Researcher: This site mixes exposed greasy side chains with acidic and basic ones, so a binder must cover the grease without stranding a charge. The target is a Pel9A-like right-handed beta-helix domain-containing protein from Colletotrichum, and the binder is a nanobody, numbered sequentially along its chain.

Target: MIPSKSSPPPLALLALLLSGAYHTTARDIFVSPAGTGTGTLDAPYGSIQSAVGAAVAGDTIFLRGGTYAPTANIQIAKSGTRTQPITARAYPGEKVIVDGENMPGLTNGPYGIYARDASHNTYANISTHDNYETGFQLEGASSNNTVANLDSYRNRDPRKNGESADGFACKSGSGEGNVLRNARLWDNVDDGLDLFMFGSAVVLEEVYAWGNG

Starting nanobody: QVQLQESGGGLVQAGGSLRLSCATSTHILSLYAVAWFRQAPGKEREFVAVLKIKSDKTDYANSVKNRFTISRDNAKNTVYLQMNSLKPEDTAVYYCAAQPPKYKGISGVANLNWGQGTQVTVSS

The predicted pose of the binder on its target:
């Protein structure tokens, strides 16, 4: 009893008792910069962090278009599974911008979007900038993640001479199957792309970096 | 090329301790960082710990945090991994890896100099 989440379920009137307890329905979770709700289409979350906190394996987080201006980095320690990834992506046809300007520049080492020990996640169609420090960072025991269609730029480290302010990083960890696809990484204070001490291959497809460091 | 030689592995009972050594062929202060990785049979190689030489900053995999300590002795050109409260899941071949002075551009494990590895076996 496992309907597809991309289509309305068929009209089935009869309860199915054959397999017991199996059928986890993947959810669509919505977030909007002006949201004040609990993650539905009509009442979206107002923060990406709230949507990440609610997500479980198989869920899709749709970021509605506009500019998010979080006052703290976005921390991700949730994982999907091989067959039920967590997806965080822009709502189709909408432009999503994460503006890190309001993040505290005085705290050590915050990164804009920061995923540590998080696996089987897909992140797509996000533009992020002016973060303290790296715009998008994978770290630790992280495997089978896809970051697609990423713009990450003007990230900075006002407390240091740019040691940690990359466009994209995948650092200090290990895990196979991580992919960065169709990324533009520019004008970051340190590197465009940094894989420092990540012990597994990271697949790079159509990654462009300029004006960094 | 920096040459690395691990030593100090062996068989130890759960709850025990070992100290691994990674001797470097060049002066340790010429390196940007030294790290430990491990690989258990049938598993992917995994990060354990890193030491940045100039800043003396360290980082650890969550699975070993508070049980393992990376350190160094500059006079001996040696980096250590002190492993305490060992568990059977710590059984692996342990590798040290060194990053020479930081290279501008894409970095990762492709540019590291690796040792040959030392076996650690933790029995129940």
């Amino acid at each position: 009893m496992i309907p597809s989440k991309s289509s309305p379920p068929p009209l089935a009137l009869l309860a199915l008792l054959l397999s017991g307890a199996y059928h986890t329905t993947a959810r669509d979770i919505f977030v909007s910069p002006a949201g004040t709700g609990t993650g539905t289409l009509d009442a979206p979350y107002g923060s990406i962090q709230s949507a990440v906190g609610a997500a479980v394996a198989g869920d899709t987080i749709f970021l509605r278009g506009g500019t998010y201006a979080p006052t703290a980095n976005i921390q991700i320690a949730k994982s999907g599974t091989r067959t039920q990834p967590i997806t965080a992506r822009a709502y189709p046809g909408e432009k999503v911008i994460v503006d890190g300007e309001n993040m505290p520049g005085l705290t050590n080492g915050p990164y804009g979007i920061y995923a540590r020990d998080a696996s089987h996640n897909t992140y797509a169609n996000i533009s992020t900038h002016d973060n303290y420090e790296t715009g998008f960072q994978l770290e630790g025991a992280s495997s089978n993640n896809t970051v697609a269609n990423l713009d990450s730029y003007r990230n900075r480290d006002p407390r240091k001479n740019g040691e940690s302010a990359d466009g994209f990083a995948c650092k200090s960890g290990s895990g196979e199957g991580n992919v960065l696809r169709n990324a533009r990484l520019w004008d970051n204070v340190d590197d465009g792309l940094d894989l420092f001490m990540f012990g597994s291959a990271v697949v790079l497809e159509e990654v462009y970096a300029w004006g960094n460091g | 090329q920096v040459q690395l030689q691990e030593s100090g592995g062996g068989l130890v009972q759960a709850g025990g301790s070992l100290r691994l050594s990674c001797a470097t062929s060049t002066h340790i202060l010429s390196l940007y960082a030294v790290a430990w990785f491990r690989q258990a049979p049938g598993k992917e190689r995994e990060f354990v710990a890193v030491l940045k030489i100039k800043s003396d900053k360290t980082d650890y995999a969550n699975s070993v945090k508070n049980r393992f300590t990376i350190s160094r002795d500059n006079a001996k050109n040696t980096v250590y991994l002190q492993m305490n409260s060992l568990k059977p899941e710590d059984t692996a071949v342990y590798y040290c890896a060194a990053q020479p002075p930081k290279y501008k551009g894409i970095s990762g494990v492709a540019n590291l100099n690796w040792g040959q590895g030392t076996q650690v076996t933790v029995s129940s």

What holds them together?

Modeller: Every structure and outcome here is computed, and no affinity is measured. All three binder CDRs gather around the target's Phe196 and Met197. Binder framework residues help, with Phe37 against target Met197 and Gly199, and Phe47 against target Ser172 and Gly173. Each round tests swaps on the running best.

Researcher: Good or bad for binding: I106K?

Modeller: Good, by prediction, so it becomes the running best. In CDR3, Ile106 rests against target Leu193, whereas lysine only grazes target Leu204. A charged side chain may suit a partly exposed position, but the contacts don't explain the gain.

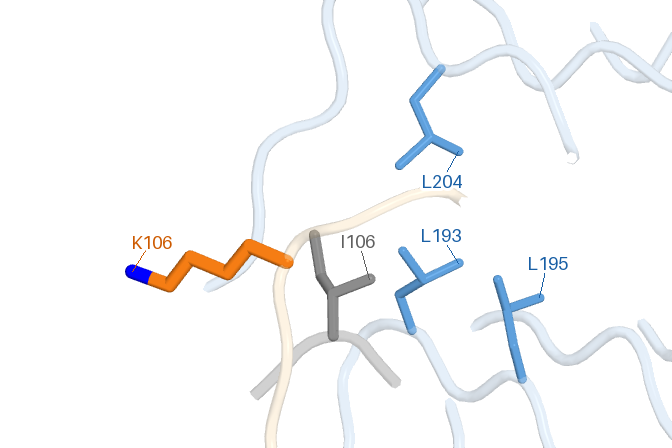
I106K near target Leu193, Leu195 and Leu204, with the old side chain gray, the new one orange and target residues blue. In every panel, a dashed line is a polar contact in that particular model; the discussion ignores those that don't recur across predictions.

Researcher: Does L112F retain, exceed or fall short of the running best's binding?

Modeller: It is predicted to fall far short. Leu112 in CDR3 lies against target Met197, and with phenylalanine no reliable binding arrangement emerges. The rigid ring probably fits poorly where leucine sits.

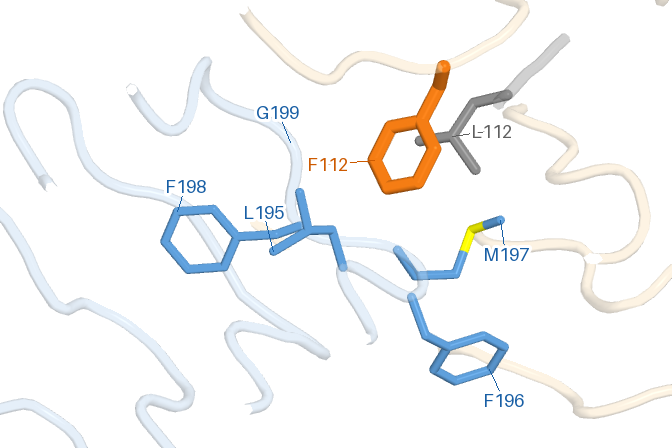
L112F beside the target stretch from Leu195 to Gly199.

Researcher: Could D59Y+G108I weaken the interaction?

Modeller: Yes, it likely weakens it greatly. Asp59 in CDR2 forms a salt bridge with target Arg116, and Gly108 in CDR3 brushes target Leu195. With both enlarged, the binder has no dependable placement, and the blame can't be divided.

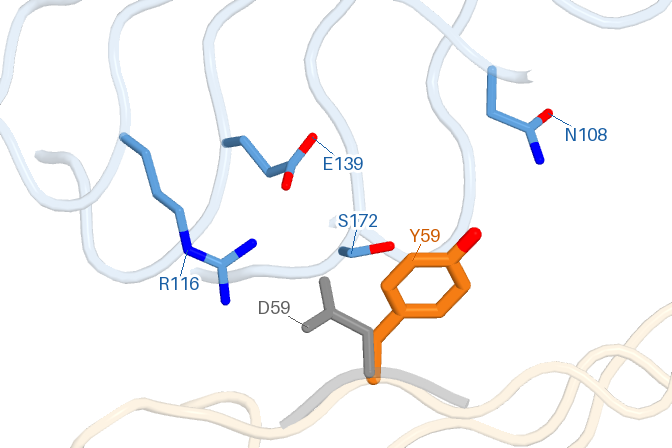
D59Y laid onto the earlier pose, with target Asn108, Arg116, Glu139 and Ser172.

Researcher: So if I introduce V109I, does binding go down?

Modeller: No, predicted binding holds steady. Val109 in CDR3 has no lasting contact in the running best, while isoleucine reaches target Ala201. Binder Lys57 also gains a hydrogen bond to target Asn108. These bring no clear benefit, so valine stays.

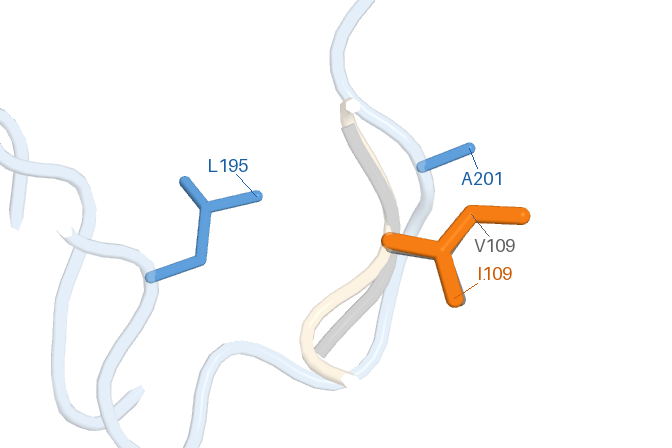
V109I with target Leu195 and Ala201.

Researcher: True or false: D59P would favor binding.

Modeller: False; it is expected to disfavor binding strongly. The salt bridge to target Arg116 goes, and proline offers nothing in its place. The binder shifts, its Glu44 leaving target Glu176 and its Phe47 leaving target Ser172, despite new CDR3 contacts. Proline may also distort the backbone beside binder Tyr60, which hydrogen-bonds to Arg116.

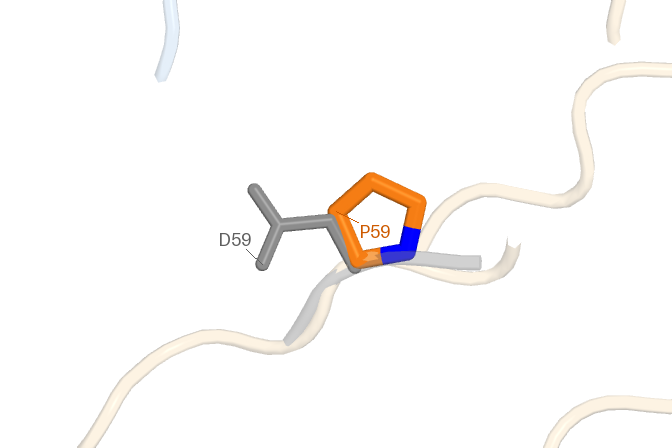
D59P with the old binder laid onto the new pose, and no target residue near enough to draw.

Researcher: Is D59K good or bad for binding?

Modeller: Good in the prediction, and it is carried forward. Asp59 pairs with target Arg116 but also sits near the like charge of target Glu139. Lysine lies along Glu139 and forms a salt bridge with it, while binder Lys57 settles against target Asn108. Turning that repulsion into attraction plausibly outweighs losing the arginine pairing.

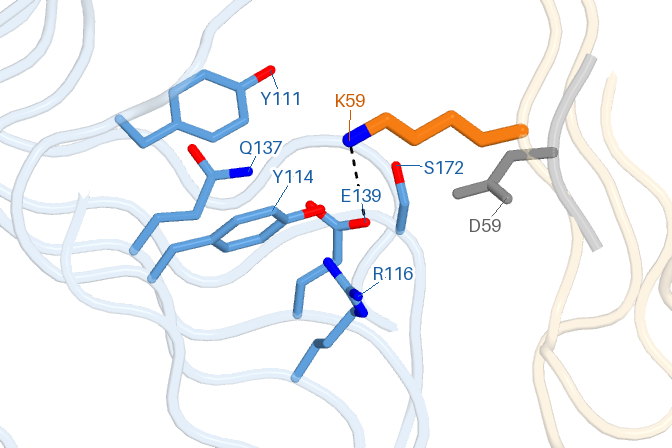
D59K among target Tyr111, Tyr114, Arg116, Gln137, Glu139 and Ser172.

Researcher: How does Y32I+L112Y compare with the running best?

Modeller: Its modelled binding falls far short. Position 32 in CDR1 touches target Phe196 as either residue. Tyr112 trades leucine's contact with target Met197 for contact with Phe196 and a hydrogen bond to its backbone, in a different pose. This echoes the trouble with a ring at 112, though Y32I may contribute.

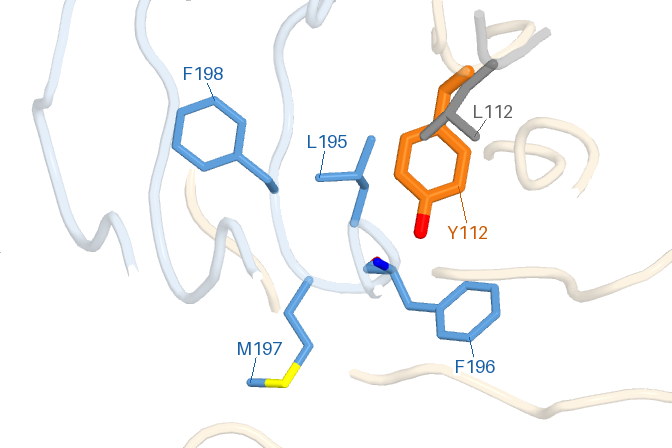
L112Y with target Leu195 to Phe198, the old binder laid onto the new pose.

Researcher: Could A33R weaken the interaction?

Modeller: Yes, a large loss is predicted. Ala33 in CDR1 sits against target Phe196. Arginine keeps that contact and adds a salt bridge to target Asp194, but the binder docks differently. The original fit probably has room only for something small.

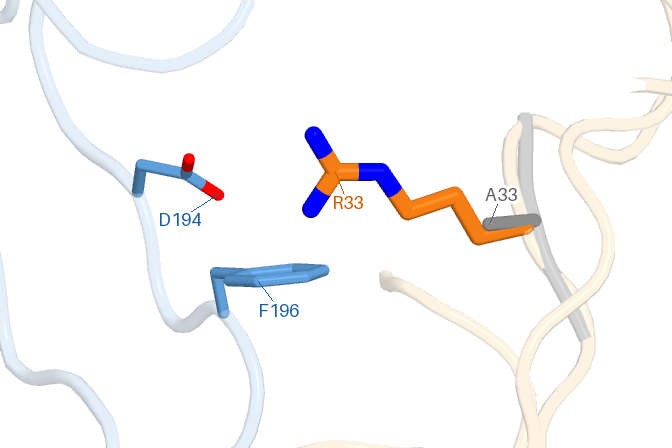
A33R with target Asp194 and Phe196, the old binder laid onto the new pose.

Researcher: If I introduce K52S, does binding drop?

Modeller: No, it holds about level in the prediction, and the swap isn't adopted here. Lys52 in CDR2 bridges to target Glu163 and leans on target Phe196; serine merely skims Phe196. Binder Val109 leaves target Gly199, but binder Ala33 reaches target Met197, Gln99 hydrogen-bonds to that methionine's backbone, and Gly108 pairs backbones with target Val202. Gains and losses seem to cancel.

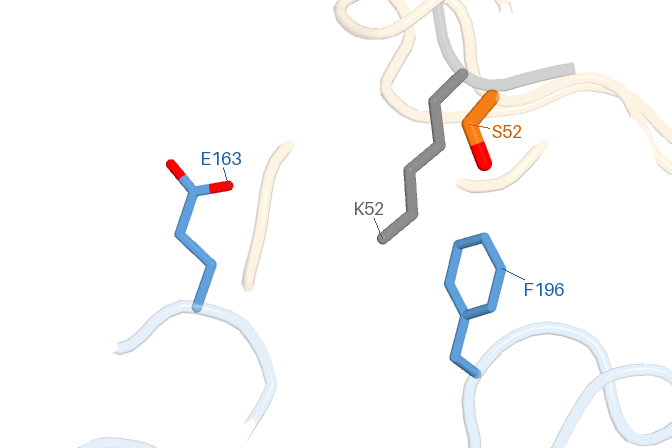
K52S with target Glu163 and Phe196.

Researcher: True or false: K106G+V109L would favor binding.

Modeller: False; the pair is predicted to disfavor it heavily. Binder Lys106 now lightly touches target Asp191, Asp194 and Leu195, whereas glycine makes backbone hydrogen bonds with target Glu206 and Val207. Position 109 moves from target Gly199 to Ala201 and Val203. These contacts belong to a different pose, and neither swap is isolated.

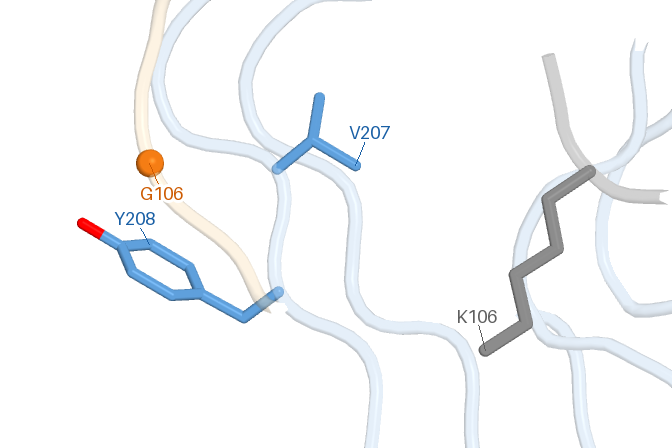
K106G with target Val207 and Tyr208, the old binder laid onto the new pose.

Researcher: Good or bad: Q99D+K106G?

Modeller: Bad for predicted binding. Gln99 in CDR3 lies against target Phe196, and aspartate loses steady touch with the target. Gly106 again bonds to the backbone of target Glu206 and Val207 in an altered pose. Glycine may let the loop stray, but it never appears alone.

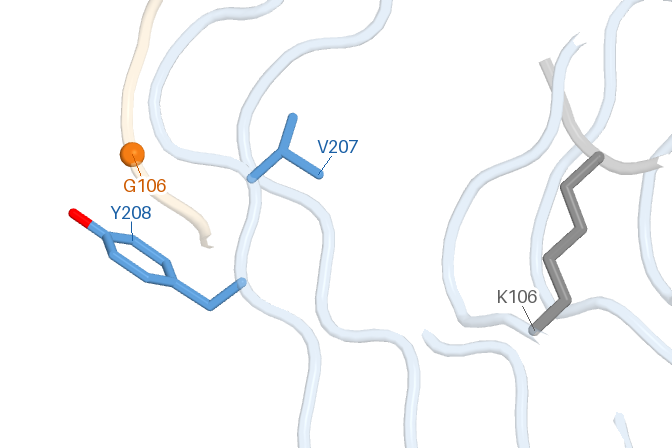
K106G from Q99D+K106G near target Val207 and Tyr208, the old binder laid onto the new pose.

Researcher: Does V50F match, beat or trail the running best?

Modeller: It trails far behind in computed binding. Val50 in CDR2 nestles against target Phe196 and Met197. Phenylalanine touches the same residues, but the binder sits differently, suggesting that the ring overfills a snug space.

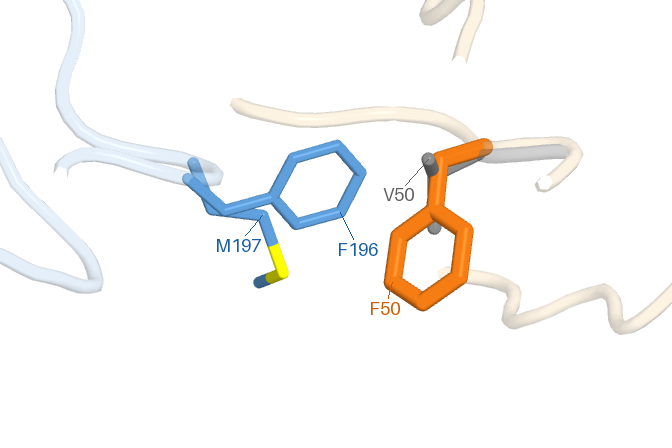
V50F with target Phe196 and Met197, the old binder laid onto the new pose.

Researcher: Could K52S+P101K weaken the interaction?

Modeller: Unlikely; it is predicted to strengthen it, and both swaps join the running best. Ser52 again gives up the bridge to target Glu163. The pose shifts, with binder Val109 leaving target Gly199 while binder Ala33 and Gln99 engage target Met197. Since K52S alone is neutral, P101K appears to matter, at least alongside it. Neither proline nor lysine at this CDR3 position holds a target contact, so the effect may come through loop shape or charge.

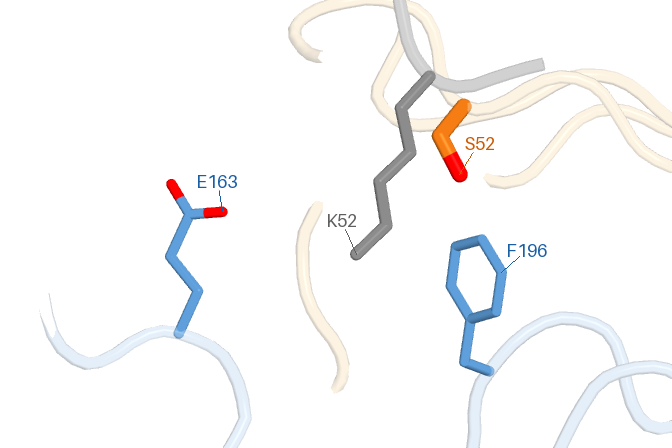
K52S from K52S+P101K, with target Glu163 and Phe196.

Researcher: And with G108R, does binding go down?

Modeller: Yes, predicted binding drops sharply. Binder Gly108 makes a backbone hydrogen bond with target Val202, and arginine preserves it, but binder Lys102 loses its salt bridge to target Asp191. A long side chain here may unsettle the rest of CDR3.

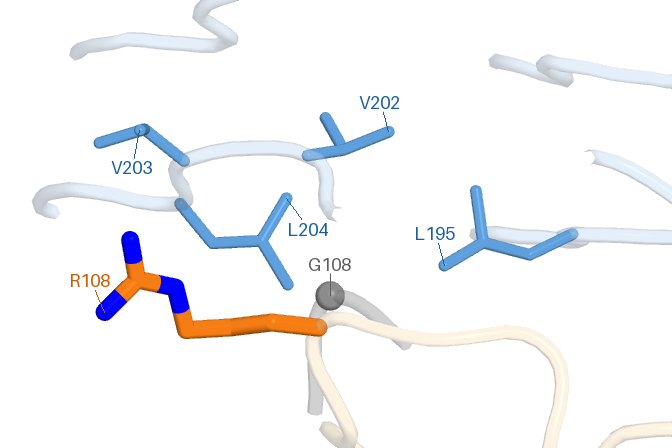
G108R with target Leu195, Val202, Val203 and Leu204.

Researcher: True or false: Q99V would favor binding.

Modeller: False; a large loss is expected. Binder Gln99 now hydrogen-bonds to the backbone of target Leu195 and Met197 while lying against Phe196 and Met197. Valine keeps only the Met197 contact. Binder Val109 gains contacts, but binder Ala33 leaves Met197, Lys57 loses its bond to target Asn108, and Lys102 its bridge to target Asp190. Glutamine's amide, which valine lacks, probably anchors the loop.

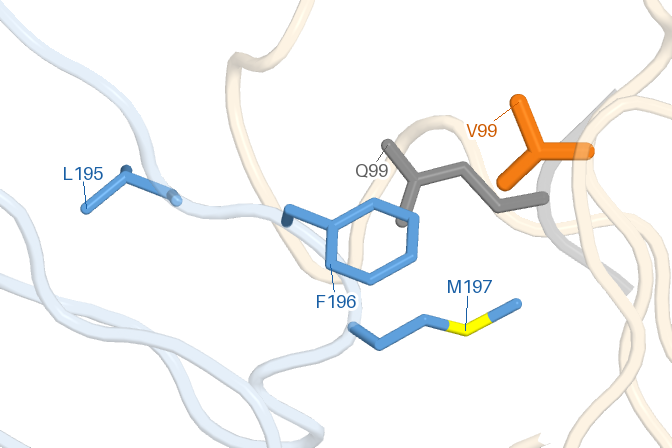
Q99V with target Leu195, Phe196 and Met197.

Researcher: Is L112P good or bad?

Modeller: Very bad, as modelled. Proline loses leucine's hold on target Met197. Binder Tyr103 also leaves target Leu193 and Asp194, and binder Gly108 loses its bond to target Val202, although binder Lys59 gains one to target Tyr111. With rings faring badly too, this position seems to need leucine's particular reach and shape.

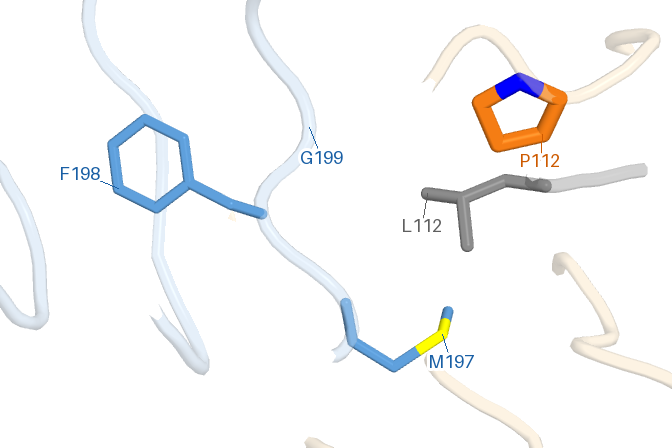
L112P with target Met197, Phe198 and Gly199.

Researcher: Does Y103H retain, exceed or fall short of the running best's binding?

Modeller: It is predicted to retain it, and tyrosine stays. Tyr103 in CDR3 lies across target Leu193, Asp194 and Leu195. Histidine loses the aspartate but still covers the leucines, so a smaller flat ring apparently suffices.

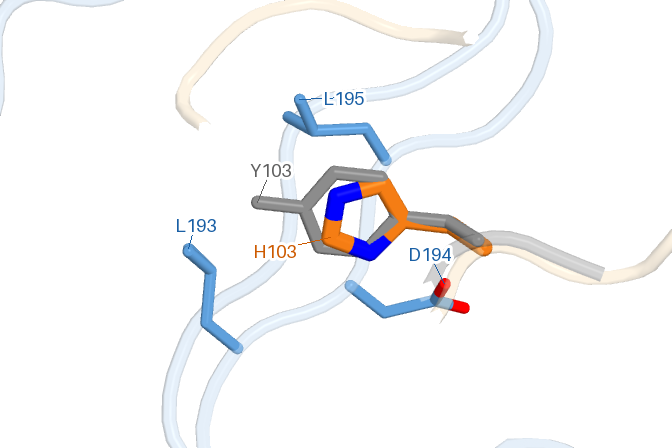
Y103H with target Leu193, Asp194 and Leu195.

Researcher: Could Y103L+G108Y weaken the interaction?

Modeller: Yes, it likely weakens it severely. Binder Leu103 leaves the target's leucines and only grazes Asp191. Binder Tyr108 skims target Leu193 and Leu195, without glycine's bond to Val202. Binder Gln99 loses its hold on target Met197, and binder Lys102 its bridge to Asp191. Either swap could be responsible.

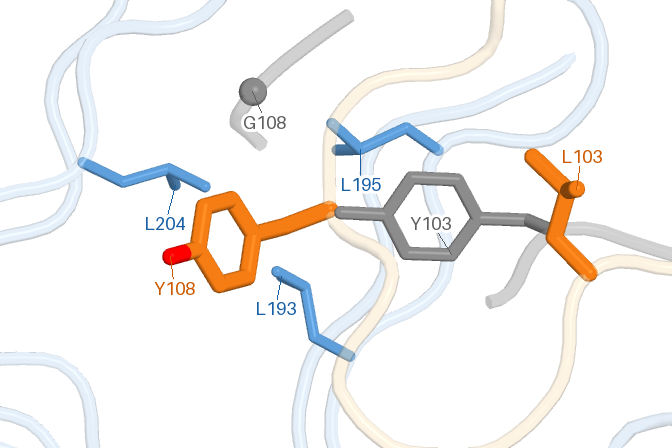
Y103L+G108Y with target Leu193, Leu195 and Leu204, the old binder laid onto the new pose.

Researcher: Which design comes out best overall?

Modeller: The one carrying K52S+D59K+P101K+I106K. Its predicted binding is far better than the starting nanobody's, and its interface is modelled with confidence.

Final nanobody: QVQLQESGGGLVQAGGSLRLSCATSTHILSLYAVAWFRQAPGKEREFVAVLSIKSDKTKYANSVKNRFTISRDNAKNTVYLQMNSLKPEDTAVYYCAAQPKKYKGKSGVANLNWGQGTQVTVSS

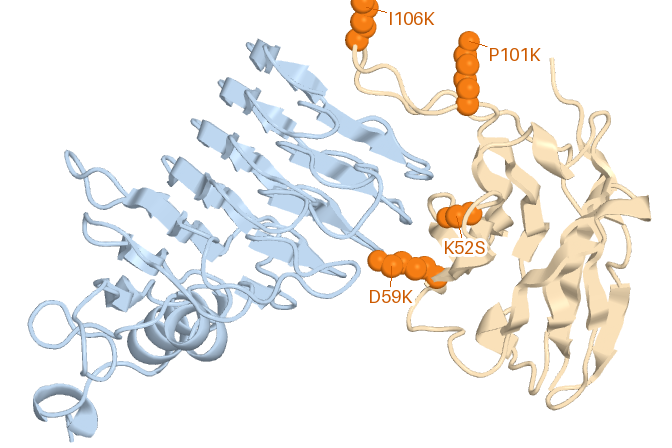
The final complex, with the target pale blue, the binder pale orange and side chains that differ from the start as orange spheres.

Researcher: What does this target want from a binder?

Modeller: The predictions favor a close fit around target Phe196 and Met197, lined by binder Tyr32, Ala33, Ala35, Phe37, Val50 and Leu112. They prefer small side chains at 33 and 50, leucine at 112, and glutamine at 99 to bond with the target's backbone. In CDR3 they also favor glycine at 108 beside target Val202, and accept tyrosine or histidine at 103 over target Leu193 and Leu195.

Around that core, the favored design sets binder Lys59 against target Glu139 and binder Lys102 against target Asp190 and Asp191. Lysine at 106, and at 101 together with Ser52, is preferred for less clear reasons. The predictions argue against extra bulk at 33, 50, 108 or 112, proline at 59 or 112, and new salt bridges or hydrogen bonds that come at the price of the core's fit.